The target is a GyrI-like domain-containing protein from a Chlorobiaceae bacterium.

Target sequence: MDFEQTLFPEIRKLSPRPALTIRTRTRGNGIASLFESGYESIARLLREKGAQPSGPPFALYYQMDGDDLEVEFGFPLKEPVDGSGSIKATWTPSGKALVTVYTGPYSSLESAYEFLMKCVAENKLTPNGIAYEVYLDDPSETPSKKLKTQVALLLAEK

Starting minibinder sequence: FSLKGLGIFFFTFKMSKILKNKPLSEEEIERRAREYFDRFGVDVEDFLKSDVFEDLLEFARRQ

Modelled complex:
């Protein structure tokens, strides 16, 4: 018997936070390796600069096109920190987003996207083409069935 | 992250933009879905049975 989950949608106005990220194109099946090495690189840079994340790690997804997935991922910060090399100083998203919190393994996140796309159709919302994920729990400390992930579709301004 | 979930979002987003400018048959929309997900090695069959795909087809009929 599968674990049952009820998702709750919210339209939320996001406030931007300083961030360090890597933005790159990767093949879809390469994203796990990219995240493993990339988040470690950002964390190392933050330690070298005497800084630390102000919140959970996040990812932005801009497109899946051809063989490529365009992704931007990193950590939010309390204050801006200069980047180095491929690590860029930037901001987390701002503006309206359609948001839900999914509980469960990352491999089953499609149900959150199905839910959000249903909400888009039912409420005639206009996504801007960017998906946004915030990984609220540390998988080394949290069982897969209890992992919480904030999933959002950024909305066009109107 | 889920590759299938992202695919659902991006395919539907791209198709909505195309359909506003160009009518496509249900068969052509399905063919494009199969081609899109095949490029990423993602099984499309559950998506084709989903309410999300049916909503996309209904959007196409209104254009």
């Amino acid at each position: 018997m599968d674990f049952e989950q009820t998702l709750f949608p919210e339209i939320r106005k996001l406030s931007p936070r300083p961030a360090l990220t890597i933005r790159t194109r990767t093949r879809g099946n390469g994203i796990a390796s990219l995240f493993e090495s990339g988040y470690e690189s950002i964390a190392r840079l933050l330690r070298e600069k005497g800084a630390q994340p102000s919140g959970p790690p996040f990812a932005l997804y801009y497109q899946m096109d051809g063989d490529d997935l365009e992704v931007e991922f990193g950590f939010p910060l309390k204050e801006p920190v200069d980047g180095s090399g491929s690590i860029k100083a930037t901001w987390t998203p701002s503006g309206k987003a359609l948001v839900t919190v999914y509980t469960g393994p990352y491999s089953s996140l499609e149900s959150a996207y199905e839910f959000l796309m249903k909400c888009v159709a039912e409420n005639k919302l206009t996504p801007n083409g960017i998906a946004y994920e915030v990984y609220l729990d540390d998988p080394s400390e949290t069982p897969s069935k209890k992992l919480k992930t904030q999933v959002a579709l950024l909305l066009a301004e109107k | 992250f889920s590759l299938k979930g992202l695919g659902i979002f991006f395919f539907t987003f791209k198709m909505s933009k195309i359909l506003k400018n160009k009518p496509l048959s249900e068969e052509e929309i399905e063919r494009r879905a199969r081609e899109y997900f095949d490029r990423f090695g993602v099984d499309v069959e559950d998506f084709l049975k989903s309410d999300v795909f049916e909503d996309l087809l209904e959007f196409a009929r209104r254009q």

All structures and outcomes here are computed predictions, and none comes from an experiment.

## G7Y, F10L and Y36G

In the binder, Gly7 grazes the target's Met64, Phe10 lies along target residues Tyr61 to Met64, and Tyr36 hydrogen-bonds to the Met64 backbone. What happens to binding when the binder carries G7Y, F10L and Y36G?

Binding probably deteriorates sharply, and no reliable pose emerges. Losing two aromatic contacts and putting glycine into a helix could each do harm, as could the new bulk at position 7. The starting design remains the running best.

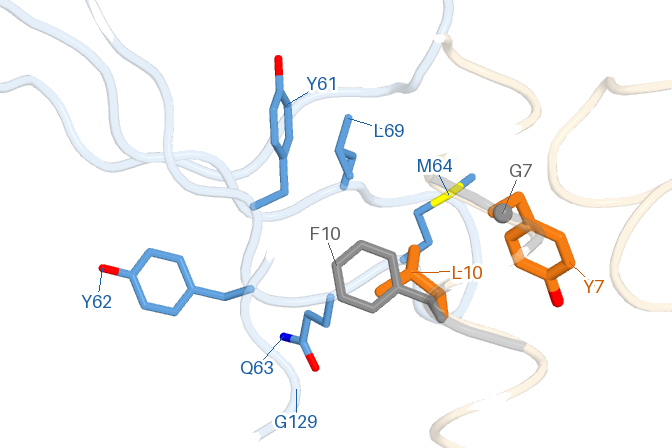
F10L and G7Y laid onto the earlier pose near target Tyr61 to Met64, with old side chains gray, new ones orange and target residues blue. Each close-up shows one of several predicted models, with close polar atoms joined by dashes; the text follows the consensus of the predictions, so the two can differ.

## F9Y

The binder's Phe9, on its first helix, packs against the target's Met117, Gly129, Ile130, Ala131 and Leu153. Is binding better after F9Y, or not?

No, it is predicted to be worse, and the mutation is dropped. Tyr9 keeps those neighbours, adds target Tyr113 and Pro127, and hydrogen-bonds to the Gly129 backbone. Elsewhere, binder Leu3 loses target Met64 and binder Phe13 loses target Pro127. In this setting, accommodating the hydroxyl may cost more than its bond returns.

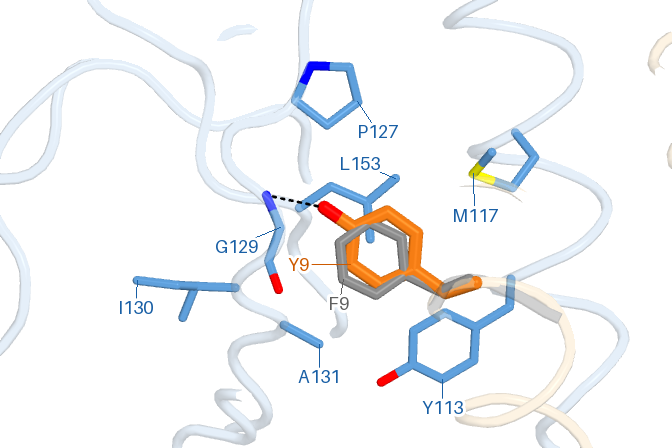
F9Y among target Tyr113, Met117, Pro127, Gly129 and Leu153.

## V52A

Val52, on the binder's fourth helix, rests on the target's helical residues Glu114 and Met117. Following V52A, how does the binder compare with the running best?

It is expected to bind far worse, so valine stays. Ala52 only brushes Glu114 and no longer reaches Met117, while binder Leu6 loses target Leu69. Valine's branches probably fill a space against the target helix that a lone methyl leaves empty.

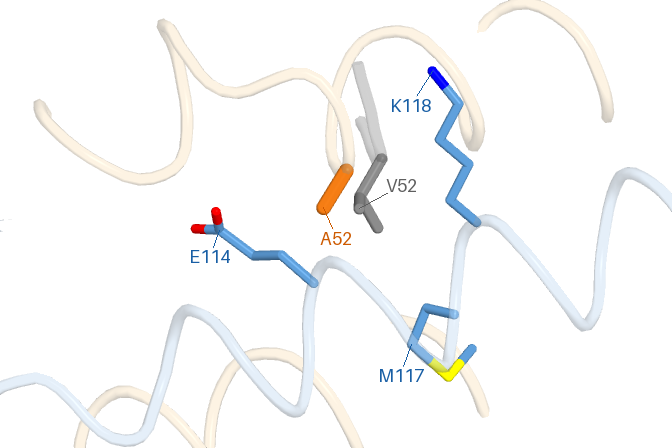
V52A beside target Glu114, Met117 and Lys118.

## G7L

Gly7, in the binder's first helix, makes only glancing contact with target Met64. What does G7L do to binding?

Binding probably improves, and this variant becomes the running best. Leu7 itself has no lasting contact with the target. Around it, binder Phe9 gains target Pro127, binder Phe10 trades target Met64 for Leu69, and binder Arg39 gains target Asp67, while binder Leu3 and Leu6 lose their hold on Met64 and Leu69 respectively. Leucine favors a helix much more than glycine does, so it may steady the helix that presents these first contacts.

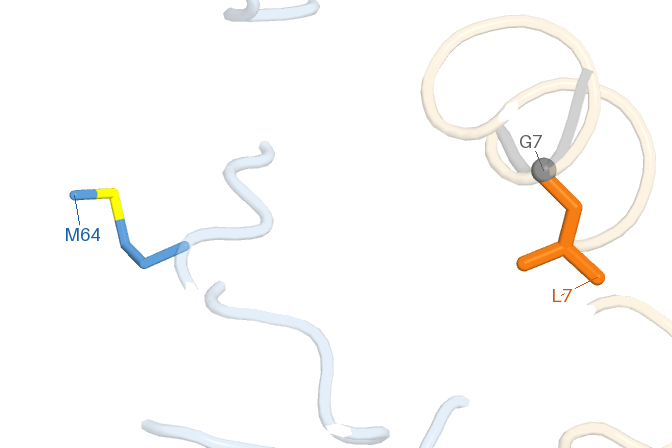
G7L near target Met64.

## F9Y, F10Y and T12I

Binder Phe9 now sits among target residues including Tyr113, Met117 and Gly129. Binder Phe10 touches target Tyr61 to Gln63 and Leu69, and binder Thr12 touches Met117. Do F9Y, F10Y and T12I together give better binding?

Not better; the prediction is about unchanged, and none is kept. Tyr9 hydrogen-bonds to the Gly129 backbone but leaves Tyr113 and Ile130. Tyr10 bonds to the backbones of Tyr61, Tyr62 and Gly129, and Ile12 stays on Met117. The new bonds may merely repay the cost of taking hydroxyls out of water.

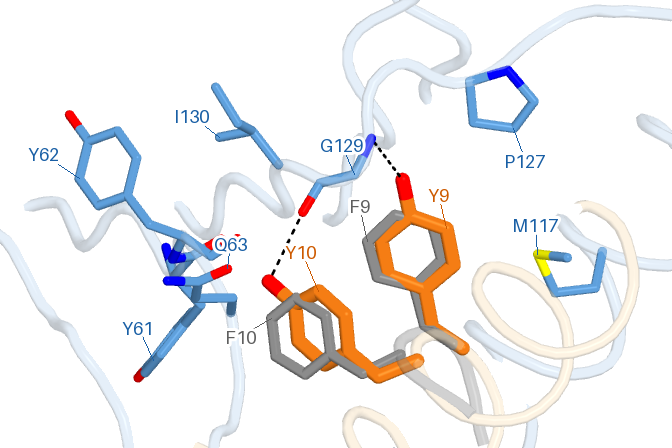
F9Y and F10Y with target Tyr61, Tyr62, Gln63, Met117 and Gly129.

## I8Q

The binder's Ile8 packs against the target's Glu114. How does a variant with I8Q measure up to the running best?

It is predicted to bind much more weakly and is set aside. Gln8 replaces the packing with a hydrogen bond to Glu114. Glutamate has a nonpolar stem as well as a charged tip, and covering that stem may be worth more than a bond that water can also supply.

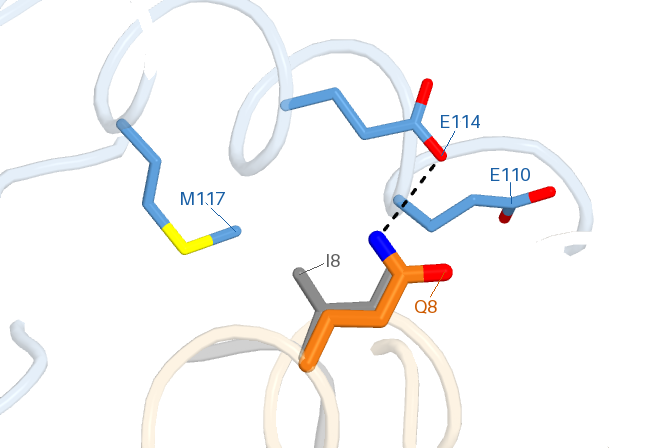
I8Q beside target Glu110, Glu114 and Met117.

## F1W, F13V and F40K

Phe1, at the binder's tip, packs on target Ile31 and Tyr61. Binder Phe13 covers the target loop from Pro127 to Gly129, and binder Phe40 meets target Asp67 and Leu69. What happens to binding with F1W, F13V and F40K?

It probably falls steeply, with no dependable pose, and the running best stands. One ring grows, another gives way to a small side chain and the third to a charged one. Any of these could spoil the fit, and their effects cannot be separated.

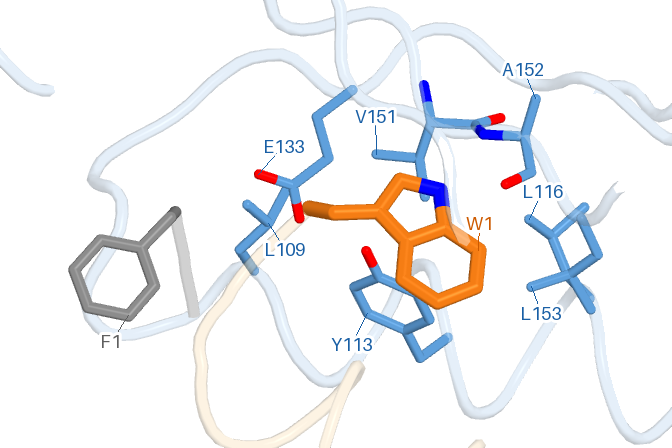
F1W laid onto the earlier pose near target Leu109, Tyr113, Glu133 and Leu153.

## F40I

Phe40 reaches from the binder's second helix to the target's Asp67 and Leu69. Is binding better after F40I alone?

No, it is predicted to be far worse, and phenylalanine stays. The model cannot place this variant with confidence. Isoleucine is also hydrophobic, which suggests that the site depends on the reach and flat face of the ring.

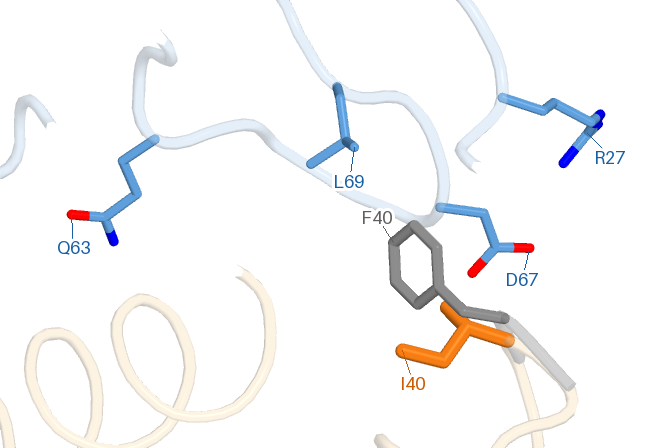
F40I near target Arg27, Gln63, Asp67 and Leu69.

## F9M

Binder Phe9 is surrounded by target Tyr113, Met117, Pro127, Gly129 to Ala131, and Leu153. Following F9M, how does the binder compare with the running best?

Its computed binding is far poorer, with no convincing pose, so the mutation is discarded. Methionine is nonpolar but slender and flexible. It probably cannot fill this broad pocket as a rigid aromatic ring does.

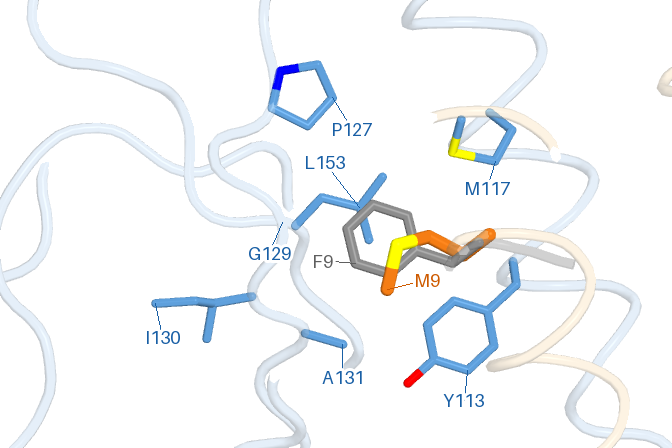
F9M among target Tyr113, Met117, Pro127, Ala131 and Leu153.

## L3F, I8L and R39M

Binder Leu3 touches target Gly28, binder Ile8 packs on target Glu114, and binder Arg39 forms a salt bridge with target Asp67. What becomes of binding under L3F, I8L and R39M?

It probably deteriorates greatly, and all three are dropped. Phe3 stays on Gly28, and Leu8 touches target Tyr113 as well as Glu114. Met39 lies against target Gly66, with the salt bridge gone, and binder Phe40 shifts from target Leu69 to Met64. The lost charge pair is a plausible cause, though this variant does not isolate it.

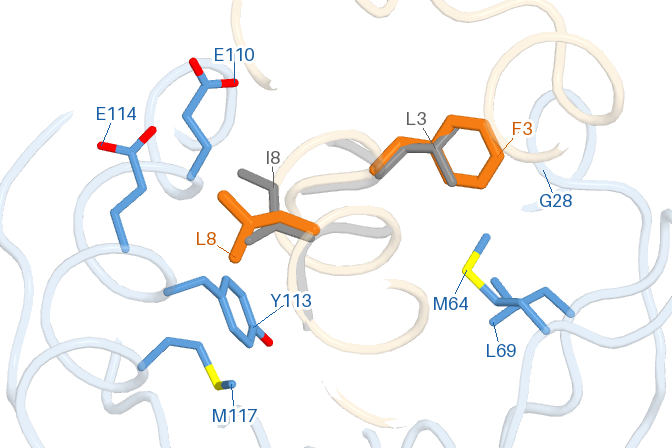
I8L and L3F with target Gly28, Tyr113 and Glu114.

## K14R

Lys14, on the binder's first helix, hydrogen-bonds to the target's Gln63. Does K14R make binding better, or not?

It does not; predicted binding is much worse, and the mutation is not kept. Arg14 forms a salt bridge with target Asp65 in place of the bond to Gln63. That looks like a reasonable exchange, and the contacts do not explain so large a drop.

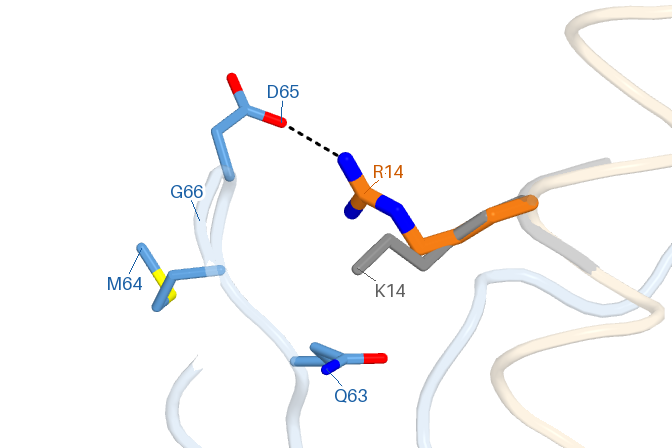
K14R beside the target loop from Gln63 to Gly66.

## F1W, L3K and D51E

The binder's Phe1 packs on target Ile31 and Tyr61, its Leu3 on target Gly28, and its Asp51 on target Lys118. With F1W, L3K and D51E, how does it compare with the running best?

It is expected to bind far worse, and the running best holds. Lys3 adds a hydrogen bond to target Asn29, and Glu51 makes a salt bridge with Lys118. However, Trp1 keeps Ile31 without Tyr61, and binder Phe40 loses target Asp67. Both variants with tryptophan at position 1 fare badly, hinting at a poor fit, but both carry other mutations.

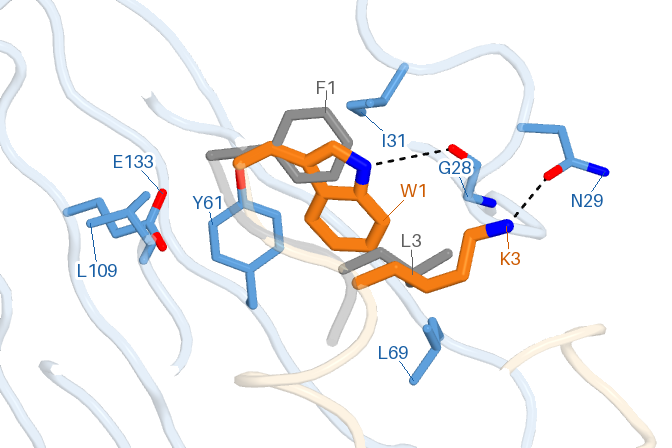
F1W and L3K with target Gly28, Asn29, Ile31 and Tyr61.

## F9Y, F13Y and K14E

Binder Phe9 fills the pocket by target Met117 and Gly129, binder Phe13 covers target Pro127 to Gly129, and binder Lys14 bonds to target Gln63. What happens to binding when the binder carries F9Y, F13Y and K14E?

Binding probably improves, and all three mutations enter the running best. Tyr9 and Tyr13 retain nearly all the old packing and hydrogen-bond to the backbones of target Gly129 and Asn128 respectively. Glu14 scarcely reaches Gln63. The paired tyrosines may secure this loop together, but no single mutation earns the credit: F9Y is unfavorable alone in the starting design and part of a neutral variant alongside F10Y and T12I.

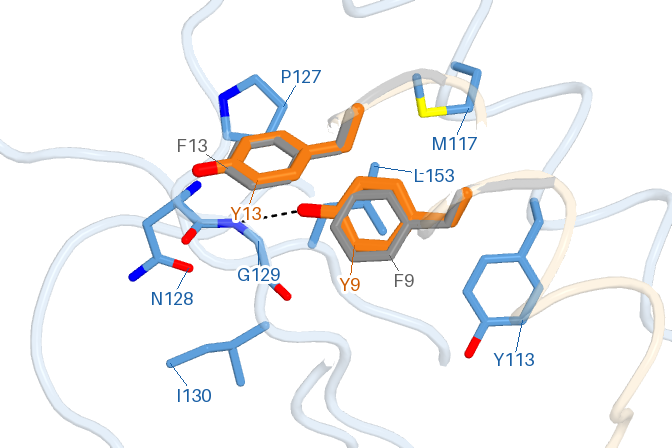
F9Y and F13Y with target Met117, Pro127, Asn128 and Gly129.

## F1M, L3I and K4R

Binder Phe1 now contacts target Ile31, Ala32, Tyr61 and Tyr135. Binder Leu3 touches target Gly28, and binder Lys4 packs on target Glu110. Is binding better after F1M, L3I and K4R?

No, it is predicted to be much the same, so these are not adopted. Met1 keeps only Ile31 and Tyr61, Ile3 skims Gly28 and target Leu69, and Arg4 adds a salt bridge to Glu110. The charge pair may offset the thinner packing, or this end may simply tolerate modest changes.

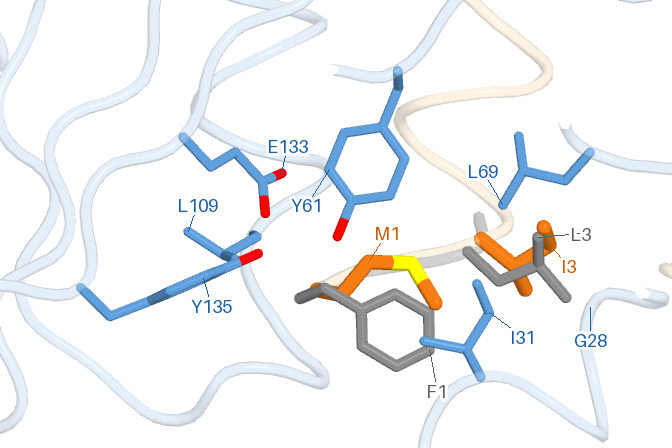
F1M and L3I with target Gly28, Ile31, Tyr61 and Tyr135.

## S16T

Ser16, on the binder's first helix, has no persistent contact with the target. Following S16T, how does the binder compare with the running best?

It is predicted to bind comparably, and serine stays. Thr16 also remains clear of the target, so its extra methyl presumably has nothing there to pack against.

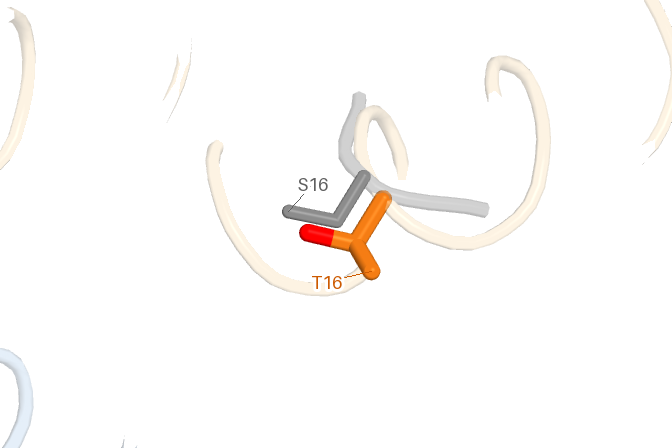
S16T, with no target residue close enough to draw.

## R32L

Arg32, on the binder's second helix, does not regularly touch the target. What happens to binding with R32L?

It probably stays level, and the running best is unchanged. Leu32 makes no steady contact either, and although binder Arg39 loses its packing on target Asp67, the charge at position 32 seems to matter little.

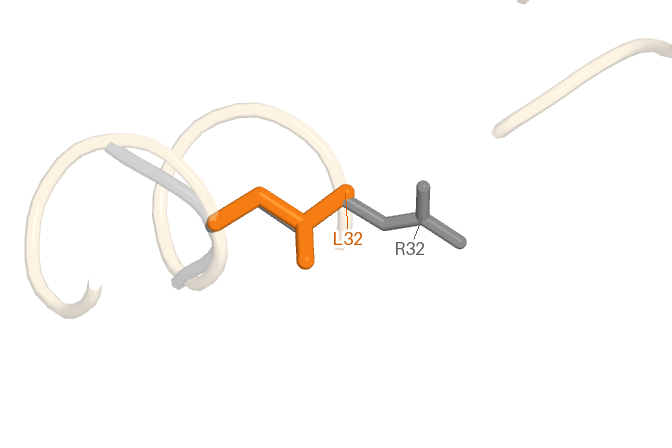
R32L, with no target residue within drawing range.

## S2L, Y9D and D51I

Binder Ser2 touches target Leu109, binder Tyr9 occupies the pocket by target Met117 and Gly129, and binder Asp51 lies against target Lys118. Do S2L, Y9D and D51I improve binding, or not?

They are predicted to weaken it severely, leaving no trustworthy pose, and none is kept. Y9D is the leading suspect, since it removes the ring and puts a charge in a largely nonpolar pocket. The other two mutations may contribute.

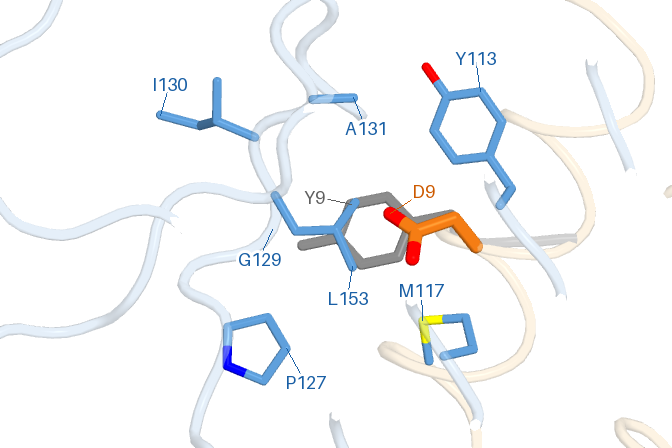
Y9D laid onto the earlier pose among target Tyr113, Met117, Gly129 and Leu153.

## M15I

Met15, in the binder's first helix, makes no steady contact with the target. How does M15I compare with the running best?

Its expected binding is similar, and methionine stays. Ile15 likewise keeps off the target, which probably explains the tolerance. Binder Asp51 gains a salt bridge to target Lys118 and binder Asp55 touches target Ala121, without evident benefit.

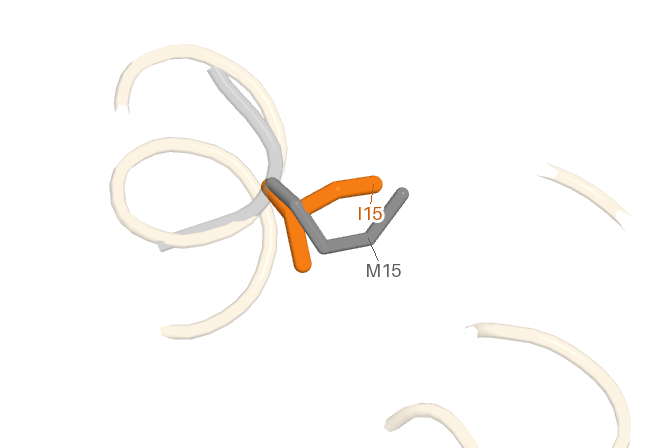
M15I, with no target residue near enough to show.

## What the target wants

The best design overall carries G7L, F9Y, F13Y and K14E. It has a confidently modelled interface and is predicted to bind far better than the starting design.

Final sequence: FSLKGLLIYFFTYEMSKILKNKPLSEEEIERRAREYFDRFGVDVEDFLKSDVFEDLLEFARRQ

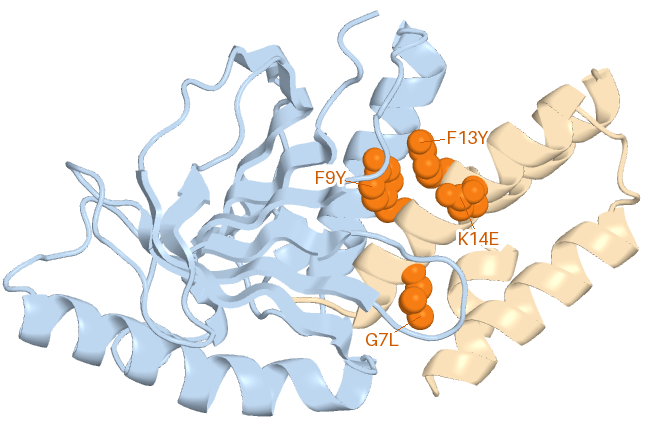
The final complex, with the target pale blue, the binder pale orange and the side chains that differ from the start as orange spheres.

The predictions favor a steady first helix, with leucine rather than glycine at binder position 7, presenting aromatic rings to the target. Position 9 needs a ring in the pocket around target Tyr113, Met117 and Leu153. Tyrosine does best there in company with binder Tyr13 and Glu14, where both hydroxyls reach the target's loop backbone. Binder Phe10 covers target Tyr61 to Gln63, binder Phe1 sits by target Ile31 and Tyr61, and position 40 favors phenylalanine against target Asp67 and Leu69.

Along the target helix bearing Glu114 and Met117, the predictions favor branched nonpolar side chains, binder Ile8 and Val52. The salt bridge from binder Arg39 to target Asp67 may also be worth keeping, while binder positions 15, 16 and 32 accept the changes tried.

The predictions argue against losing the rings at binder positions 9 and 40, shrinking 52, making 8 polar, placing arginine at 14 and, less certainly, using tryptophan at 1. A new hydrogen bond or salt bridge is no guarantee of better predicted binding, especially when close packing is given up for it.